# Reading side-chain changes in a minibinder interface

The target was an SprT-like domain-containing protein from a Gammaproteobacteria bacterium.

Target sequence: MTGQGLHLADQTRRFTLSLLESAGEHFGVSPRPVDIRFDLRGKAAGMVRFVASGMPVIRYNRRLLEKYGDSFIRQTVPHEVAHVVVSALFPYRTAPHGQEWRSVMAFFDAEPKRCHSYQIDGADGRQLARFSYRCGCRVHQLTAIRRNRIARGQRYYCRHCGELLIPEKTMD

Starting 84-residue minibinder: MSEAEEKMYKVADAVSDEYEEKGIDIDIIPVVPDPDSDDDNVFKVYINLKDPEDDEDVQLATIVANYKIMPDGSVKLLRQSYEP

Here is the predicted structure of the unmutated complex.
């Protein structure tokens, strides 16, 4: 890790711990120790893993941290910390980016994006194509990315009716 | 760290490695003992994947999976299902 990379990692750790402390004070939970790592690969900025009764592990993407610096820290750290805070507040399973997570993000005054990845250049023509999927209440227009994920075995549910999305025209 | 916690970290690491090797980004991955199993080596894993197109209309499903630590130390998928 470079000298600038070491500085950015230290900033990320300090901001992570600061948000955990402020959320703990605000929501009335004791701060928990967390294991903070910079070993995440791929396109995602961060992830969290939990084990029952164990210390949460937050993994940040070092390459993206070094590339984007302060903007990475401001946007990614609240997202991952909010998962840890929700796990402390709600011992039962909640939707990862549901109302509980969004309320913590609002306390952090942070953008409530479910995935903070750097993929916003929409010049690709595939991102303009749409594919019709239906649930019990409406028709959804999905991007090629989502269609391809469904083809590879992923599943999507409608947030409005809770039913599984299926292709609108089921042919052979 | 307890033996159960060590096993759950082993499962979490194995699942993370599997998905990273496939190029599939994980958002959050809780691991708990499987409450429906008598086998101390069986664990329930909630695999929440990144959805780069977050919106108000659709929810990428959580993969709910059972994994077993085998006698040779490998981690094997037993079954999976999907939840909203």
């Amino acid at each position: 890790m470079t000298g600038q990379g070491l500085h950015l990692a230290d900033q990320t750790r300090r901001f992570t711990l600061s948000l955990l402390e402020s959320a703990g004070e605000h929501f009335g939970v004791s701060p928990r120790p967390v294991d903070i790592r910079f070993d995440l690969r791929g396109k995602a900025a961060g992830m969290v893993r939990f084990v029952a009764s164990g210390m949460p592990v937050i993994r940040y993407n070092r390459r993206l941290l070094e590339k984007y610096g302060d903007s990475f820290i401001r946007q990614t750290v609240p997202h991952e910390v909010a998962h840890v805070v929700v796990s402390a507040l709600f011992p039962y399973r909640t939707a990862p980016h549901g109302q509980e997570w969004r309320s913590v993000m609002a306390f952090f005054d942070a953008e409530p994006k479910r995935c903070h990845s750097y993929q916003i250049d929409g010049a690709d023509g595939r991102q303009l194509a749409r594919f019709s999927y239906r649930c019990g209440c409406r028709v959804h227009q999905l991007t090629a990315i989502r269609r391809n994920r469904i083809a590879r075995g992923q599943r999507y549910y409608c947030r409005h009716c809770g039913e599984l999305l299926i292709p609108e025209k089921t042919m052979d | 760290m307890s033996e159960a916690e060590e096993k759950m970290y082993k499962v979490a690491d194995a699942v993370s490695d599997e998905y990273e090797e496939k190029g599939i980004d994980i958002d959050i991955i809780p691991v708990v003992p499987d409450p429906d199993s008598d086998d101390d080596n069986v664990f329930k894993v909630y695999i929440n994947l990144k959805d780069p197109e977050d919106d108000e209309d659709v929810q990428l499903a959580t993969i709910v999976a059972n994994y077993k630590i085998m006698p040779d130390g490998s981690v094997k998928l037993l079954r999976q299902s999907y939840e909203p």

All structures and binding outcomes here were predicted by computer, not measured.

## Round 1: Q59Y

Binder Q59, in strand 3, paired its backbone with target Y157 and hydrogen-bonded to R159. Predicted binding after Q59Y deteriorated. Tyrosine kept the pairing and lay against target Y157, C158 and R159, but lost the hydrogen bond to R159, which may have mattered more than the added surface.

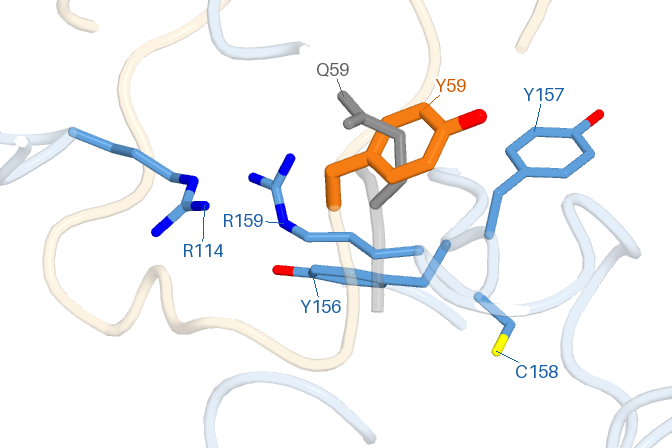
Q59Y with target Y157, C158 and R159; close-ups show the old side chain gray, the new one orange and target residues blue. Here and below, any dashes link polar atoms that lie close in one sampled model; a bond that most other predictions lack is treated as absent in the text.

## Round 2: Y46E

Binder Y46, in strand 2, rested against target R93. The Y46E variant was predicted to match the parent sequence, still the starting design. Glutamate formed a salt bridge with R93, apparently an even trade for the ring contact.

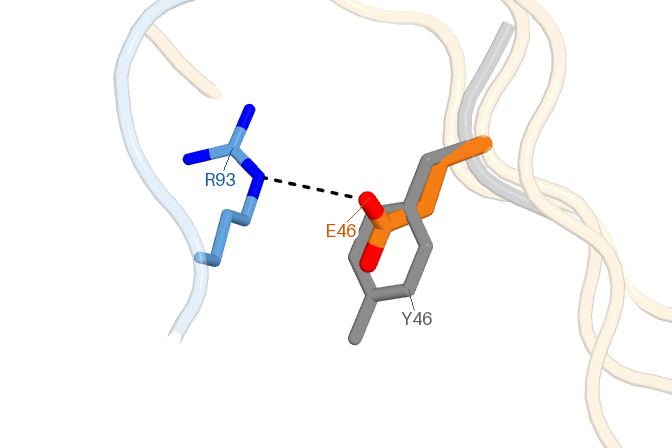
Y46E with target R93.

## Round 3: Y82D

In strand 5, binder Y82 touched target R155 and hydrogen-bonded to the G153 backbone. Introduced into the binder, Y82D left predicted affinity conserved. Aspartate gave up the G153 bond but made a salt bridge with R155 and a hydrogen bond to Y157, suggesting that the ring was replaceable.

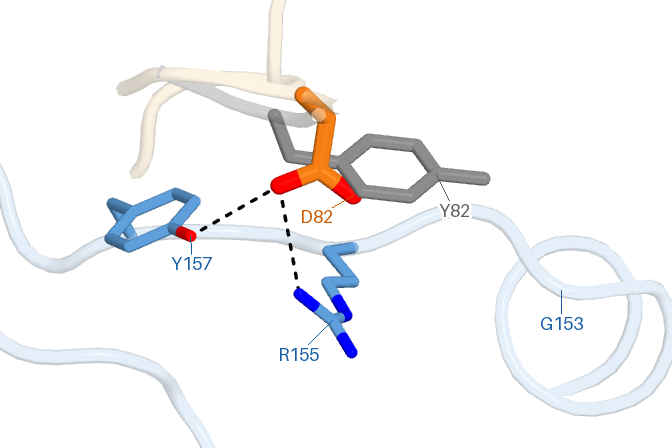
Y82D with target G153, R155 and Y157.

## Round 4: N48E

Binder N48, in strand 2, contacted target P96. The N48E variant's computed affinity was maintained. Glutamate kept that contact and added a salt bridge with target R93. Exposed charge pairs often gain little, because water already solvates both partners well.

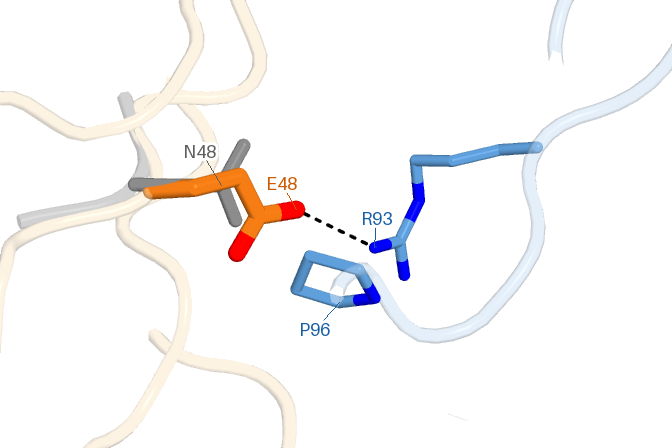
N48E with target R93 and P96.

## Round 5: A61I

Binder A61, in the loop after strand 3, paired its backbone with target R155 and nestled against R155 and Y157. The predicted outcome of A61I was a large loss of binding. Isoleucine kept these contacts and reached target Y156, but binder Y46 and E83 both lost R93. The branched side chain probably needed more room and shifted the binder.

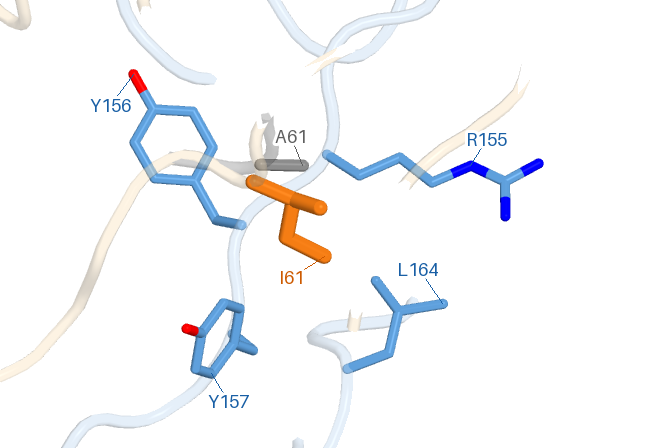
A61I with target R155, Y156 and Y157.

## Round 6: V31W

Binder V31, in strand 1, made backbone hydrogen bonds with target F50 and A52. Modelled binding after V31W deteriorated sharply. Tryptophan leaned on target R49, and the pairing disappeared, as did that between binder D27 and target V48. Its bulk likely pried the strands apart.

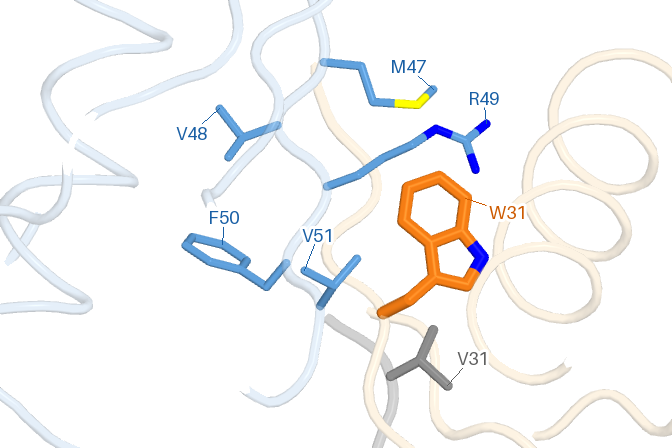
V31W with target V48, R49, F50 and V51.

## Round 7: I29W

Binder I29, on the same strand, paired with target V48 and F50 and touched R49. The binder carrying I29W underperformed the parent sequence in predicted binding. Tryptophan contacted target F50 and S87, but the backbone pairing was lost, and binder D27 lost its bonds to target H79 and H83. Again, a large ring seemed incompatible with close strand pairing.

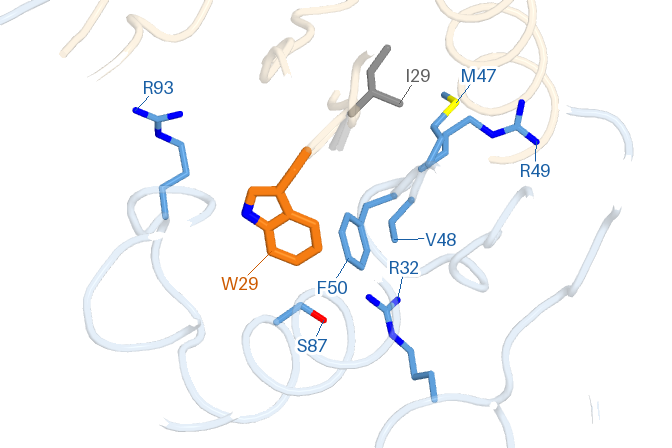
I29W with target V48, R49, F50 and S87.

## Round 8: L49R

Binder L49, in strand 2, only grazed target Q154. With L49R, expected affinity was conserved. Arginine hydrogen-bonded to Q154, while binder K50 lost its links to target E80 and R149, and binder D54 gained target H97. These changes may have cancelled out.

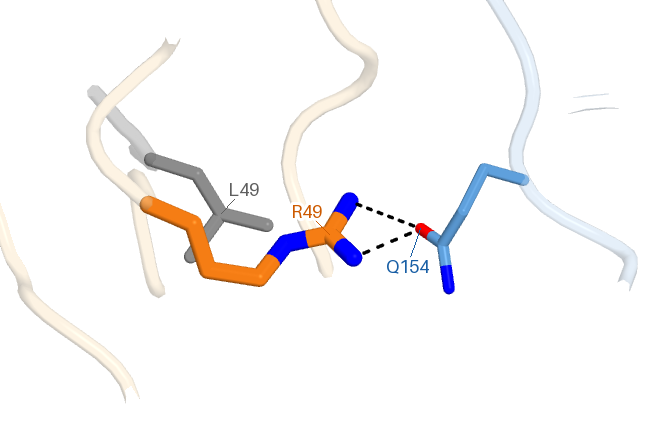
L49R with target Q154.

## Round 9: D13E

Binder D13, in helix 1, formed a salt bridge with target R49. The D13E variant's predicted affinity increased, and it became the parent sequence. Unexpectedly, glutamate only brushed R49; instead, binder A12 settled against that arginine and binder S16 hydrogen-bonded to it. The benefit may have come from R49 fitting better along the helix.

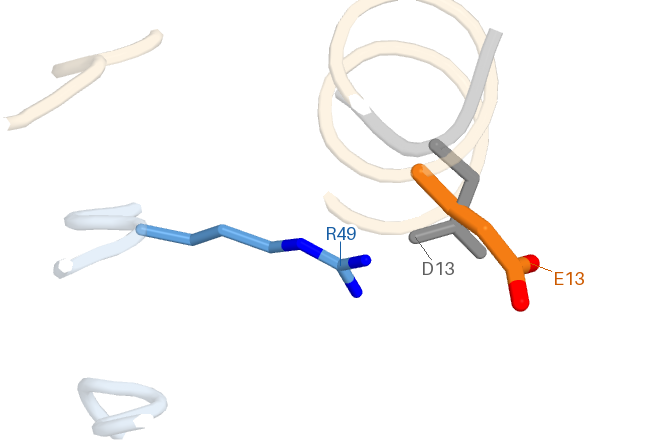
D13E with target R49.

## Round 10: T62E

Binder T62, in strand 4, made marginal contact with target R93. The computed outcome of T62E was no real change from the new parent sequence. Glutamate formed a salt bridge with R93, but as at binder positions 46 and 48, this brought no evident advantage.

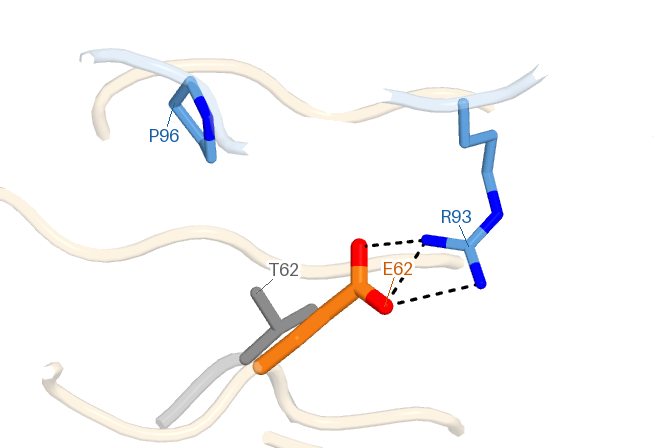
T62E with target R93 and P96.

## Round 11: V31L

Binder V31 still paired with target F50 and A52. Predicted binding after V31L deteriorated. Leucine preserved the pairing and touched target V51, but binder A12 lost target R49 and binder V32 lost A52. Together with V31W, this suggested little room for anything larger than valine, whose branching also suits a strand.

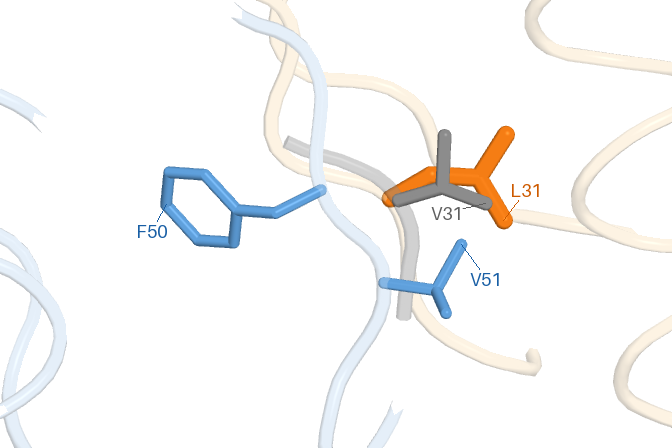
V31L with target F50 and V51.

## Round 12: I28L

Binder I28, in strand 1, sat against target V48, H83 and P96. The I28L variant was predicted to underperform the parent sequence. Leucine retained all these neighbours and added target F50, so the contacts did not explain the decline. Isoleucine's stronger preference for strands was one possible cause.

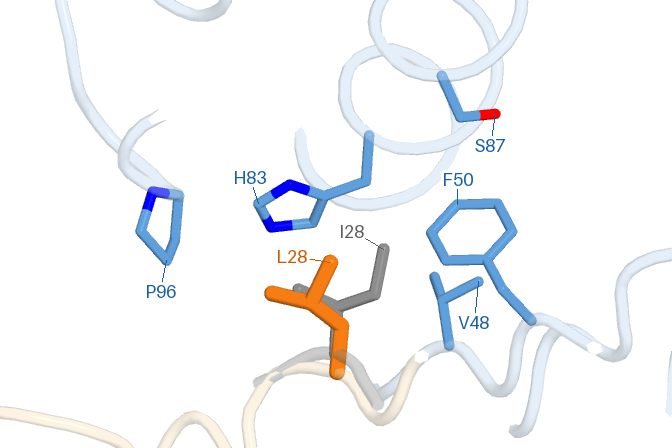
I28L with target V48, F50, H83 and P96.

## Round 13: L49S

Binder L49 remained at the fringe of target Q154. Introducing L49S compromised modelled affinity. Serine hydrogen-bonded to Q154, as arginine had, so that bond could not account for their different outcomes. Leucine and arginine both have substantial hydrocarbon portions, which may have supported the binder's local structure.

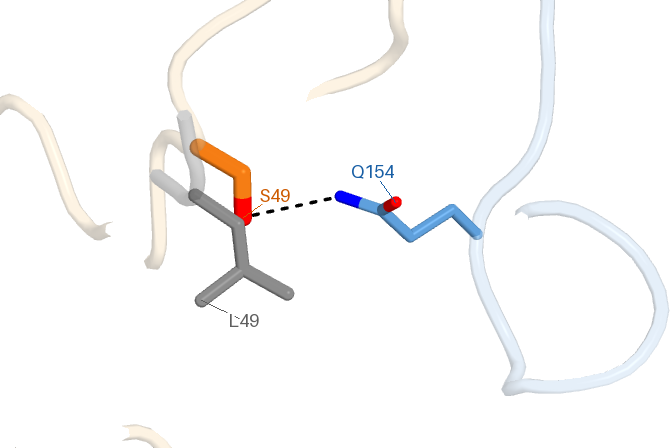
L49S with target Q154.

## Round 14: Y46V

Binder Y46 still lay against target R93. The Y46V variant's predicted affinity decreased. Valine scarcely reached target R93 and T94, and binder E83 lost its salt bridge with R93. Since glutamate had been tolerated, this position seemed to need a side chain able to engage the arginine, whether by ring or by charge.

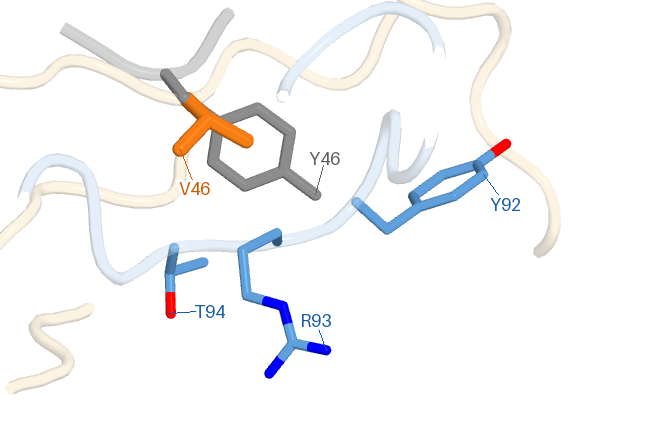
Y46V with target R93 and T94.

## Round 15: P30H

Binder P30, in strand 1, touched target F50. The predicted outcome of P30H was a gain in binding, and the mutation joined D13E in the parent sequence. Histidine kept the F50 contact and hydrogen-bonded to target R93, although some contacts elsewhere lapsed, including binder E5 with target S53. The new bond may have helped, as may removing proline, which restricts the backbone and fits strands poorly.

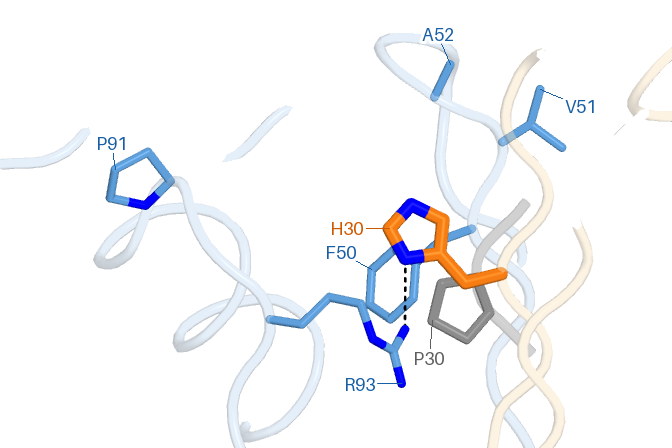
P30H with target F50 and R93.

## Round 16: Y82F

Binder Y82 still contacted target R155 and hydrogen-bonded to the G153 backbone. Computed binding after Y82F remained comparable, so the parent sequence was kept. Phenylalanine retained R155 but, lacking the hydroxyl, lost the G153 bond. As with Y82D, that bond appeared dispensable.

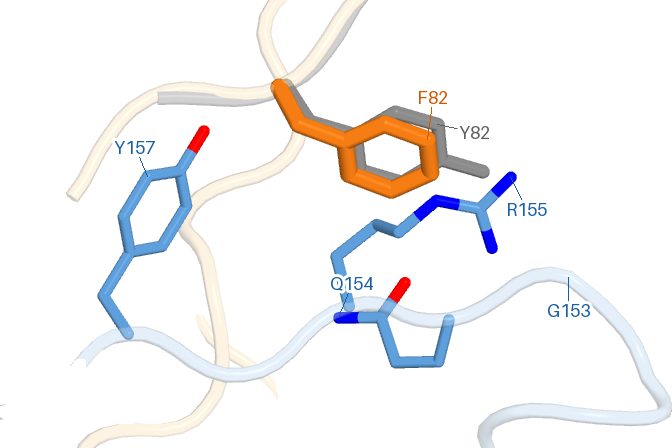
Y82F with target G153 and R155.

## The resulting design

The best design carried D13E and P30H. It was predicted to bind far better than the starting design, with a confidently modelled interface.

Final sequence: MSEAEEKMYKVAEAVSDEYEEKGIDIDIIHVVPDPDSDDDNVFKVYINLKDPEDDEDVQLATIVANYKIMPDGSVKLLRQSYEP

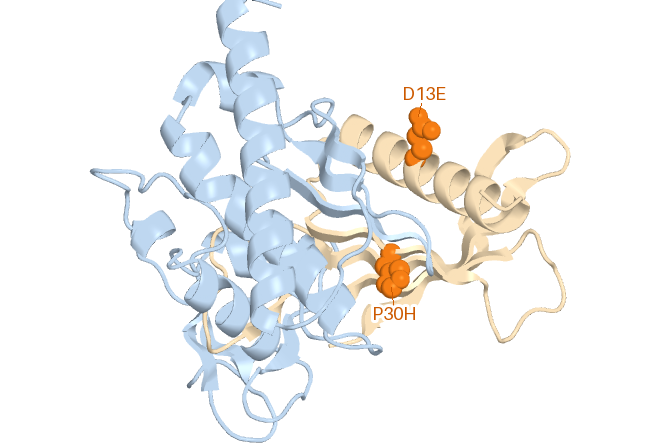
The final complex, with the target pale blue, the binder pale orange and side chains that differ from the start as orange spheres.

## What this target wants from a binder

The predictions favored preserving two stretches of backbone pairing: binder D27, I29 and V31 along target V48 to A52, and binder D57, Q59 and A61 along target R155 to R159. Side chains there did best as branched aliphatics at 28, 29 and 31 (isoleucine, isoleucine and valine), hydrogen-bonding glutamine at 59 and small alanine at 61. Histidine was preferred to proline at 30.

Around this core, the models favored glutamate over aspartate at binder position 13, with A12 and S16 meeting target R49. Position 46 accepted tyrosine or glutamate, and 49 accepted leucine or arginine, while 82 was permissive. Binder D51, E53, D54 and D55 formed salt bridges with an arginine-rich target patch including R146, although no mutation tested their importance.

The predictions argued against enlarging residues in the paired stretches, especially 31 and 61, and against shrinking 46 or 49 to valine or serine, respectively. Extra salt bridges to target R93 offered no predicted gain, and additional contacts were a poor guide when the existing fit was disturbed.